Substitutions in a nanobody against a Pseudomonas DUF2511 protein

The target is a DUF2511 domain-containing protein from Pseudomonas.

Target sequence: MRFCLMFPAVLALAGCGGEGGVTVSHAEYGEKWPFTVEKVELACQDGPPSALAKTEDGKLYALNGSARSKASQNGWLDGRLISKPNPELPGTTMDYSEISARAMKLCPSYAG

Starting nanobody, numbered sequentially along the chain: QVQLQESGGGLVQAGGSLRLSCAAAGRTFSIFEMGWFRQAPGKEREFVGTMLWSDGSTYYADSVKGRFIISRDNAKNTVYLQMNSLKPEDTAVYYCAADLPSFLDDDPYGYWGQGTQVTVSS

All structures and changes in binding described here are computed, not measured.

The first trial, with the starting design as the reference, changes proline 101 to glycine in CDR3. The proline rests against the target's Tyr96. The modelled interaction gets weaker. Glycine only grazes the target's Arg80 and Thr93, and removing the proline ring may loosen the loop.

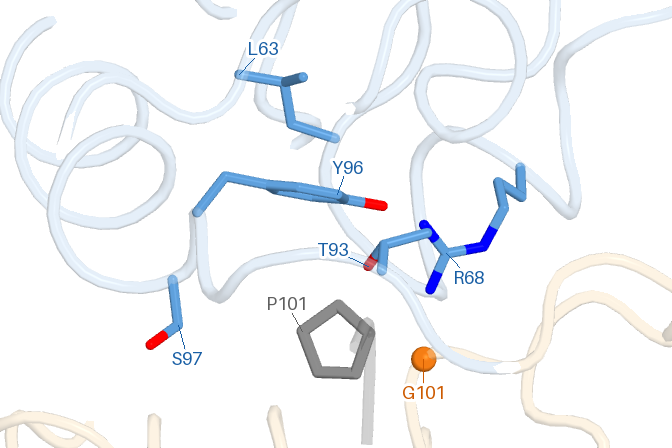
Proline 101 (old side chain, gray) to glycine (new residue, orange), with target residues including Thr93 and Tyr96 in blue. The close-ups each come from a single predicted structure, whose polar contacts are dashed; the discussion ignores those that don't recur across predictions.

The second trial changes glutamate 33 to glutamine in CDR1, where the glutamate hydrogen-bonds to the target's Asn64. The variant is a poorer predicted binder. Glutamine keeps that bond, so the contacts do not explain the loss, though a charged carboxylate may be the better acceptor.

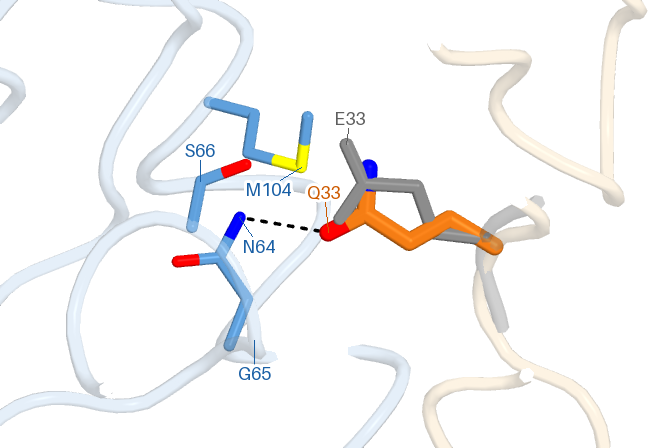
Glutamate 33 to glutamine, near the target's Asn64, Gly65 and Ser66.

Trial 3 changes aspartate 99 to asparagine in CDR3. The aspartate touches the target's Asn64, hydrogen-bonds to the Gly65 backbone and forms a salt bridge with Arg68. The substitution is computed to be strongly unfavorable. The salt bridge becomes an ordinary hydrogen bond, the bond from this position to Gly65 disappears, and the nanobody shifts. The negative charge probably helps anchor it.

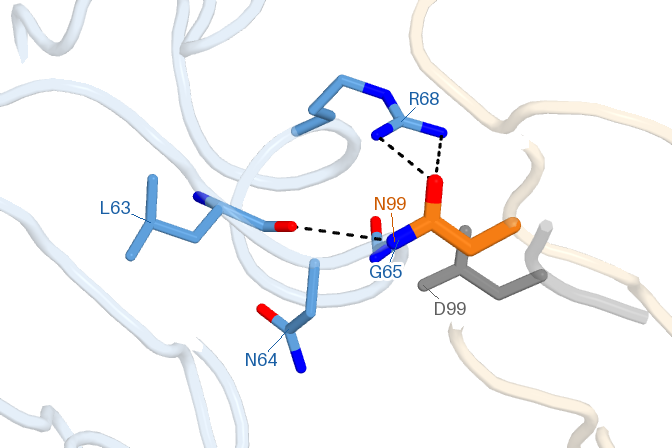
Aspartate 99 to asparagine, with the target's Asn64, Gly65 and Arg68.

Trial 4 returns to the residue beside the target's Tyr96, changing proline 101 to alanine. The modelled interaction weakens. Alanine still reaches Tyr96, which suggests that proline supplies something beyond this contact, perhaps its restraint on the backbone.

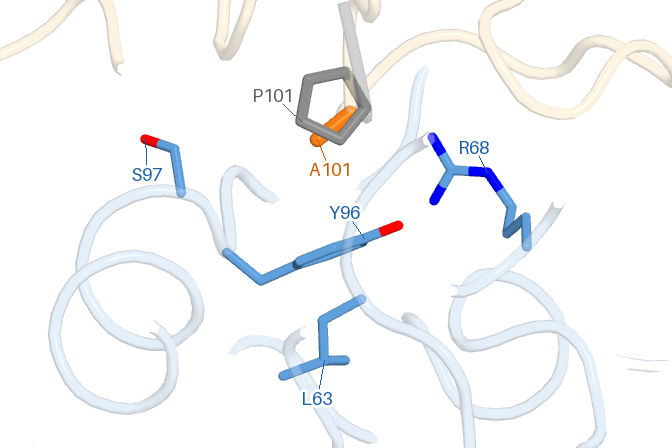
Proline 101 to alanine, beside the target's Tyr96 and Ser97.

Trial 5 changes tyrosine 109 to serine in CDR3. The tyrosine lies against the target's Gly65 and Ser66 and hydrogen-bonds to the latter. The result is a much poorer predicted binder. Its placement on the target is too uncertain for contacts to be assigned, but a hydroxyl without the ring seems insufficient.

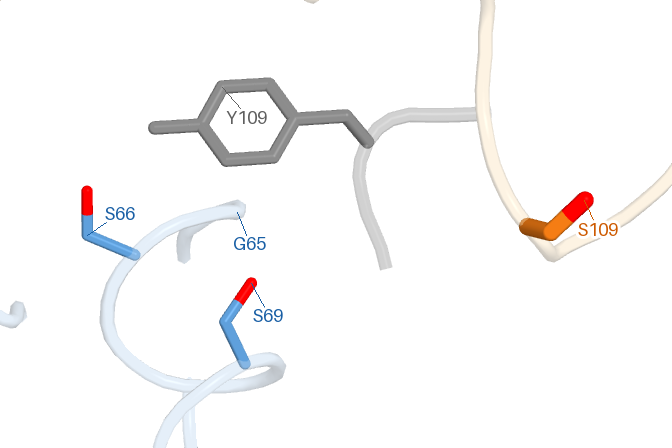
Tyrosine 109 to serine, with the variant overlaid on the reference pose near the target's Gly65 and Ser66.

Trial 6 changes proline 101 to phenylalanine, putting an aromatic ring at the contact with the target's Tyr96. This is computed to be unfavorable. Phenylalanine touches the target's Asp95, Tyr96 and Ser97, but the nanobody moves and its CDR2 contacts rearrange. The added surface apparently does not make up for losing proline's shape.

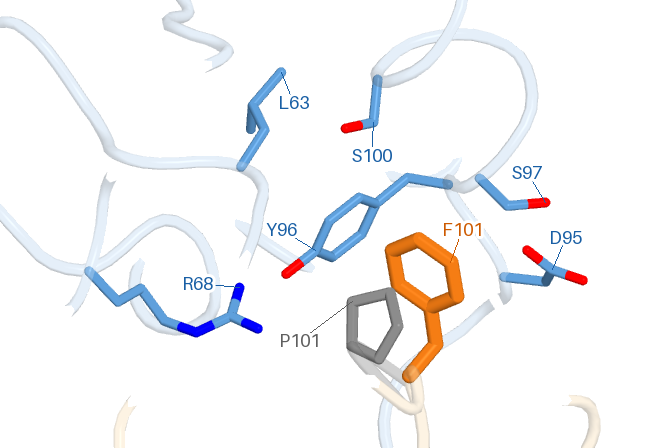
Proline 101 to phenylalanine, with the target's Asp95, Tyr96 and Ser97.

Trial 7 changes proline 101 to valine, a side chain of similar size, at the same Tyr96 contact. The predicted interaction is weaker. Valine misses Tyr96 and only brushes the target's Thr93. Smaller, similar and larger replacements all fall short, pointing to proline's ring geometry rather than its bulk.

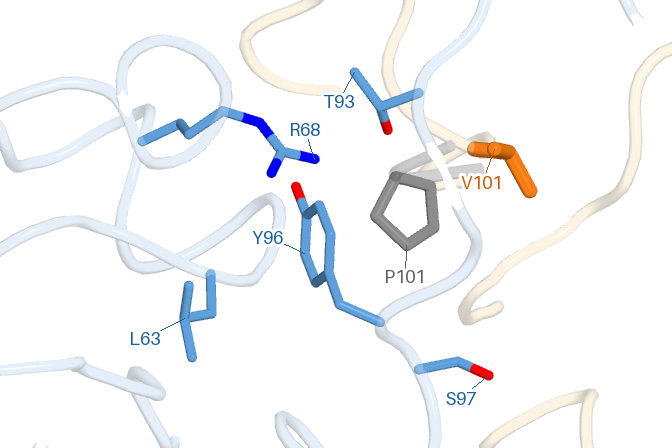
Proline 101 to valine, near the target's Thr93 and Tyr96.

Trial 8 combines serine 102 to lysine with tyrosine 109 to leucine, both in CDR3. The serine shares a main-chain hydrogen bond with the target's Thr93, and the tyrosine covers Gly65 and Ser66. The modelled interaction gets much weaker. In a shifted pose, lysine keeps the main-chain bond but lies against the target's Arg80 and close to Arg68, while leucine finds no lasting contact. Charge repulsion and the missing ring could each contribute.

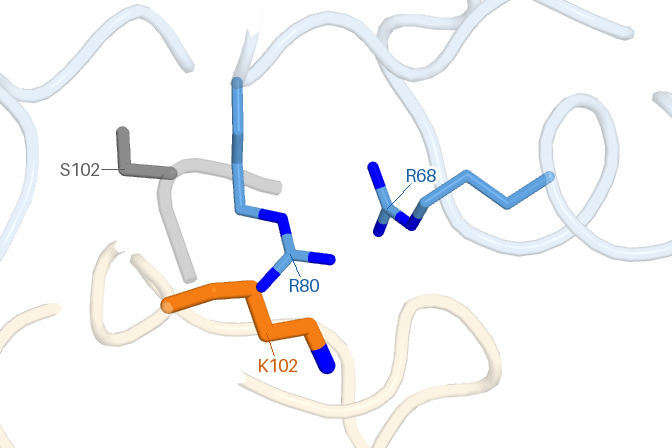
Serine 102 to lysine, with the earlier binder overlaid on the new pose beside the target's Arg68 and Arg80.

Trial 9 changes only tyrosine 109 to methionine, over the target's Gly65 and Ser66. The variant is a poorer predicted binder. Methionine still touches Gly65 but loses both the packing and the hydrogen bond at Ser66. A flexible, nonpolar chain seems only a partial replacement for a flat ring with a polar group.

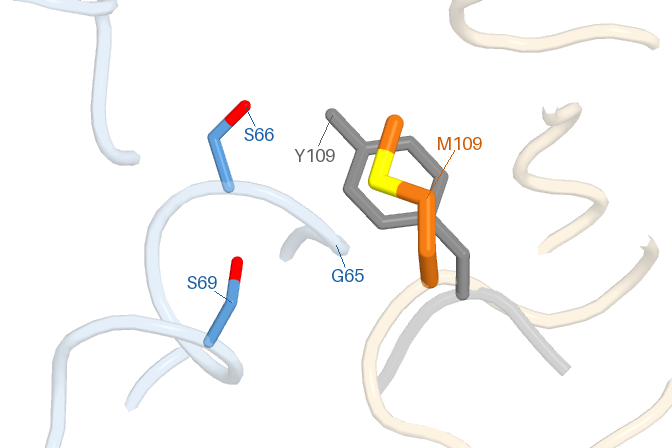
Tyrosine 109 to methionine, with the target's Gly65, Ser66 and Ser69.

Trial 10 changes tyrosine 59 to arginine in CDR2. The tyrosine lies across the target's Gly47, Pro48, Pro49 and Ser109. The change is computed to be strongly unfavorable. Arginine gains a salt bridge to the target's Asp46 and hydrogen bonds to Ser109 and the Met104 backbone, but it leaves Gly47 and Pro48, and the pose shifts. The new polar bonds probably cannot replace an aromatic face stacked against prolines.

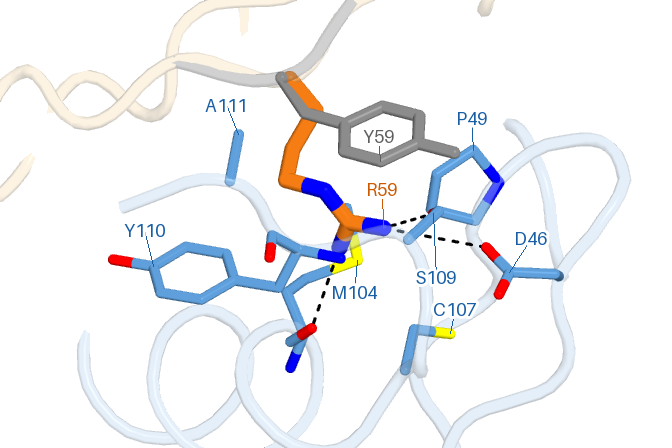
Tyrosine 59 to arginine, with the earlier binder overlaid on the new pose near the target's Asp46, Pro49 and Ser109.

Trial 11 changes tyrosine 109 to tryptophan, again at the target's Gly65 and Ser66. The modelled interaction gets stronger, and this variant becomes the reference. Tryptophan lies on Gly65 and hydrogen-bonds to its backbone, while the binder's Ser57 gains a bond to the target's Lys105. Glycine leaves the main chain exposed, which likely suits a broad ring carrying a hydrogen-bond donor.

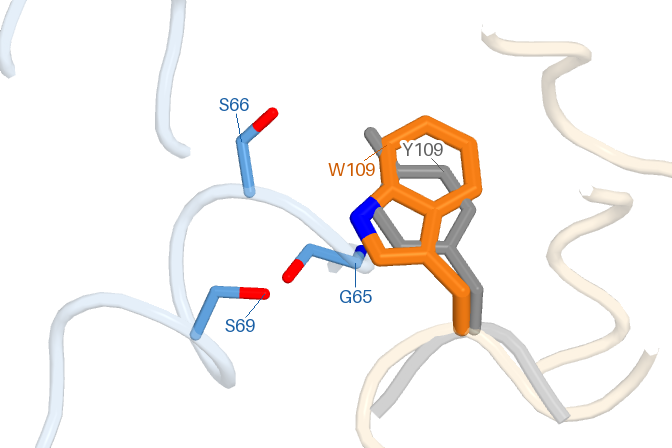
Tyrosine 109 to tryptophan, with the target's Gly65, Ser66 and Ser69.

Trial 12 changes aspartate 105 to threonine in CDR3. The aspartate hydrogen-bonds through its backbone to the target's Arg80. The variant is a better predicted binder and is carried forward as the reference. Threonine keeps the same bond, and the binder's Ser102 loses one to the target's Thr93, so the contacts give no clear reason for the gain.

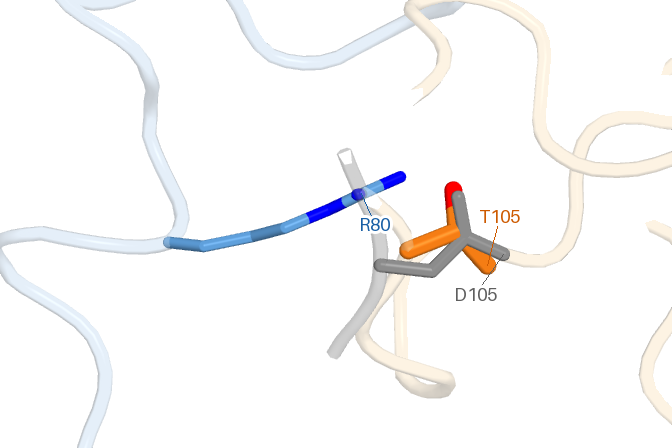
Aspartate 105 to threonine, beside the target's Arg80.

Trial 13 pairs phenylalanine 32 to aspartate, in CDR1, with aspartate 99 to glutamate. The phenylalanine covers the target's Asn64, Ser97, Ser100, Ala101 and Met104, while Asp99 engages Asn64, Gly65 and Arg68. Together they make a far poorer predicted binder. Glutamate preserves the contacts of position 99, whereas the new Asp32 makes only a hydrogen bond to the target's Ser97. Lost nonpolar packing is the likelier cause, though neither substitution is tested alone.

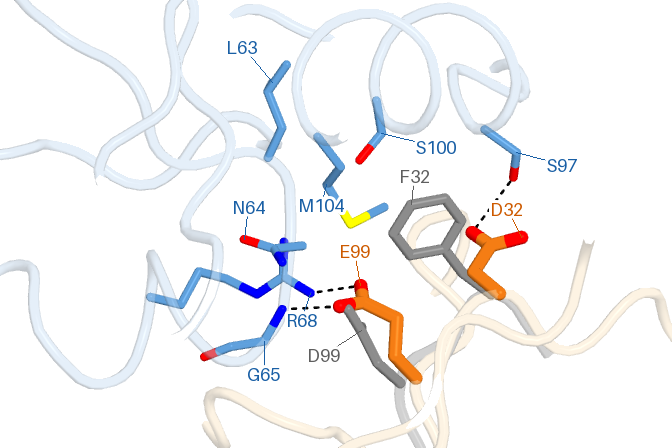
Phenylalanine 32 to aspartate and aspartate 99 to glutamate, with the target's Asn64, Arg68, Ser97 and Met104.

Trial 14 pairs phenylalanine 32 to isoleucine with phenylalanine 103 to threonine. The first ring covers the patch around the target's Ser97 and Ser100, and the second, in CDR3, touches its Leu89 and Thr92. The pair is computed to be favorable, and both substitutions enter the reference. Ile32 packs against the target's Tyr96, Ser97 and Ser100, and Thr103 hydrogen-bonds to the Gly91 backbone. The binder's Glu33 adds bonds to the target's Gly65 and Ser66, although Ser57 and Ser102 lose bonds of their own. Smaller side chains may let the loops settle closer, but the credit cannot be divided.

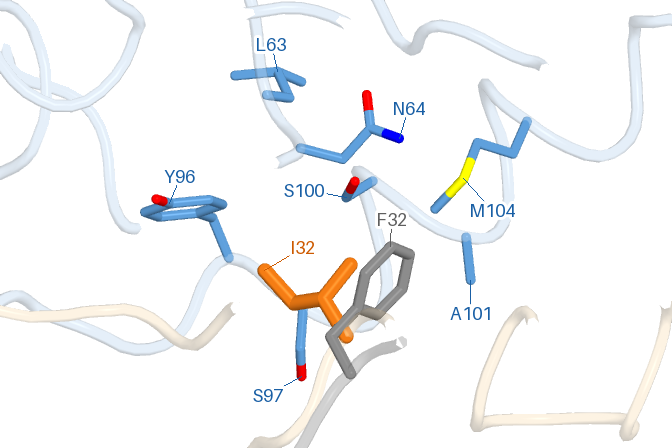
Phenylalanine 32 to isoleucine, with the target's Tyr96, Ser97 and Ser100.

Trial 15 changes serine 57 to valine in CDR2, where serine touches the target's Tyr110. The modelled interaction gets weaker. Valine keeps that contact, but the binder's Leu52 loses its hold on the target's Ala101, Lys105 and Tyr110. The branched side chain may crowd this neighbor.

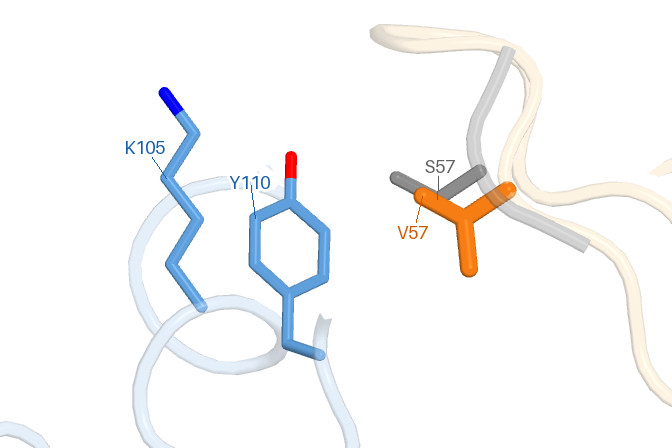
Serine 57 to valine, near the target's Lys105 and Tyr110.

Trial 16 combines leucine 52 to phenylalanine, in CDR2, with proline 108 to tyrosine, in CDR3. The leucine sits among the target's Ala101, Met104, Lys105 and Tyr110. The proline touches the target's Arg68 and Ser69 and makes a backbone hydrogen bond to Arg68. Predicted binding falls sharply. Tyr108 keeps the proline's contacts, but Phe52 trades the target's Ala101 and Lys105 for Pro49, and the binder's Asp55 loses its salt bridge to Lys105. Excess bulk at position 52 is a plausible but unproven cause.

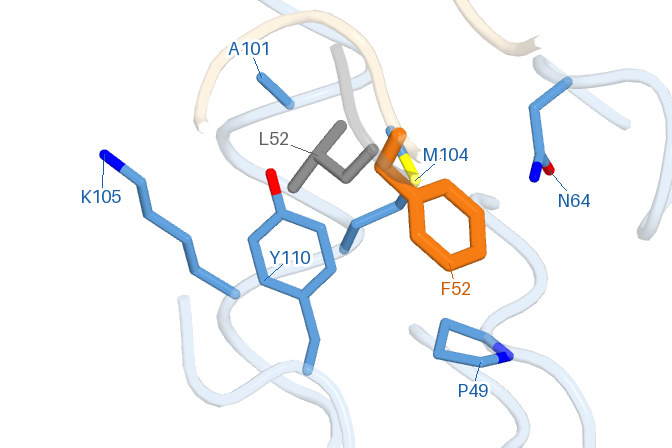
Leucine 52 to phenylalanine, with the target's Pro49, Met104, Lys105 and Tyr110.

Trial 17 changes proline 108 to aspartate, beside the target's Arg68 and Ser69. The modelled interaction is essentially unchanged, and proline stays. Aspartate keeps the packing and backbone bond but forms no salt bridge, suggesting that the main chain matters most here.

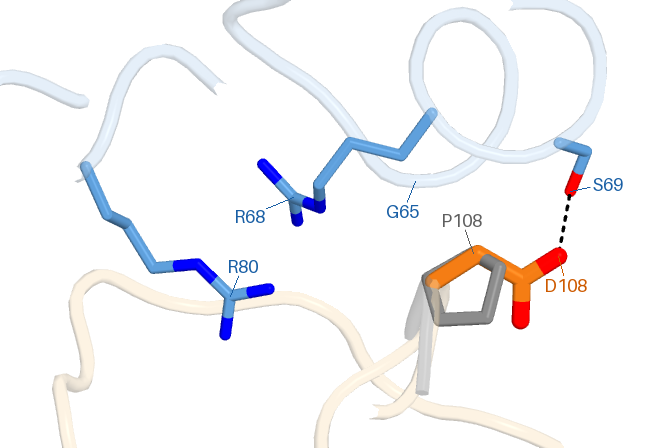
Proline 108 to aspartate, with the target's Arg68 and Ser69.

Trial 18 changes leucine 104 to asparagine in CDR3. The leucine now rests on the target's Asp78, Arg80 and Leu81. The substitution is computed to be about neutral and is not kept. Asn104 gives up that packing but makes a backbone hydrogen bond to Arg80, and the binder's Thr105 picks up Asp78. These exchanges may roughly cancel.

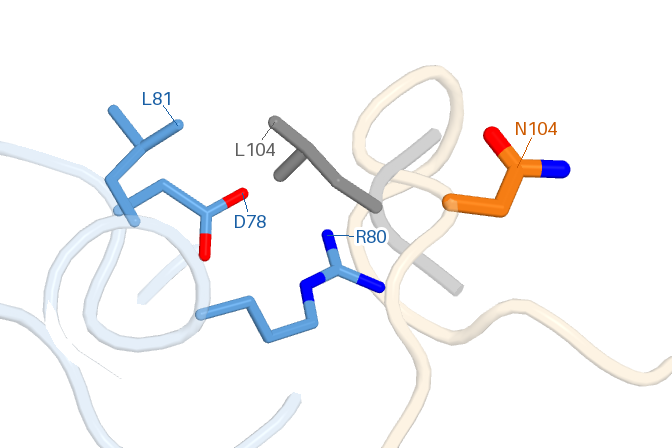
Leucine 104 to asparagine, with the target's Asp78, Arg80 and Leu81.

Trial 19 changes threonine 105 to aspartate, restoring the original residue at the backbone bond to the target's Arg80. The variant is about as good a predicted binder as the reference, which keeps threonine. Aspartate retains the bond and adds a salt bridge to Arg80. Threonine's earlier advantage thus seems to depend on the surrounding loop, which has since changed at position 103.

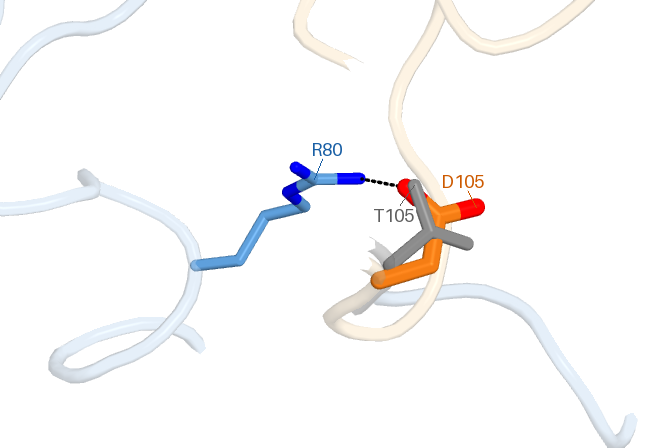
Threonine 105 to aspartate, beside the target's Arg80.

The best design is the reference from trial 14, carrying Ile32, Thr103, Thr105 and Trp109. It is a far better predicted binder than the starting nanobody, and its interface is modelled with confidence.

Final sequence: QVQLQESGGGLVQAGGSLRLSCAAAGRTFSIIEMGWFRQAPGKEREFVGTMLWSDGSTYYADSVKGRFIISRDNAKNTVYLQMNSLKPEDTAVYYCAADLPSTLTDDPWGYWGQGTQVTVSS

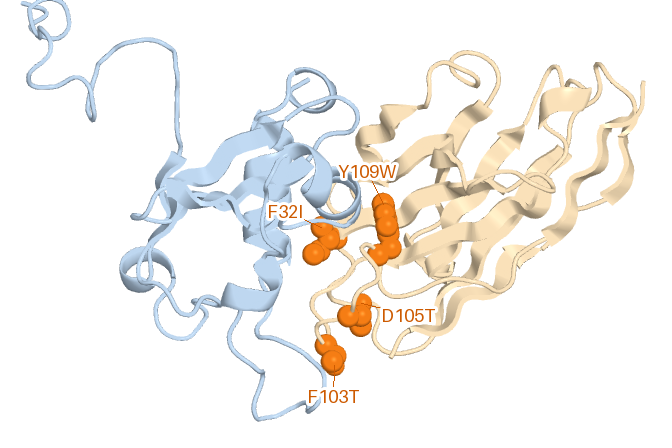
The final complex, with the target in pale blue, the binder in pale orange and the side chains that differ from the start as orange spheres.

The predictions favor a binder that grips the target's Asn64 to Ser69 segment with acids at positions 33 and 99 and a large, hydrogen-bonding aromatic at 109, preferably tryptophan. They also favor proline at 101 against the target's Tyr96, and tyrosine at 59 over its Pro48 and Pro49. Paired substitutions give less certain support to nonpolar side chains of moderate size at 32 and 52, and to threonine at 103 beside the target's Gly91. Binder positions 104, 105 and 108 can hydrogen-bond to the target's arginines through the backbone and appear more tolerant.

The predictions disfavor neutralizing either acid, replacing Pro101, removing the ring at 59 or 109, and putting valine at 57. Charge at 32, extra bulk at 52 and lysine at 102, near the target's Arg68 and Arg80, are also suspect. A new salt bridge is not in itself a predicted gain, especially when it costs existing packing.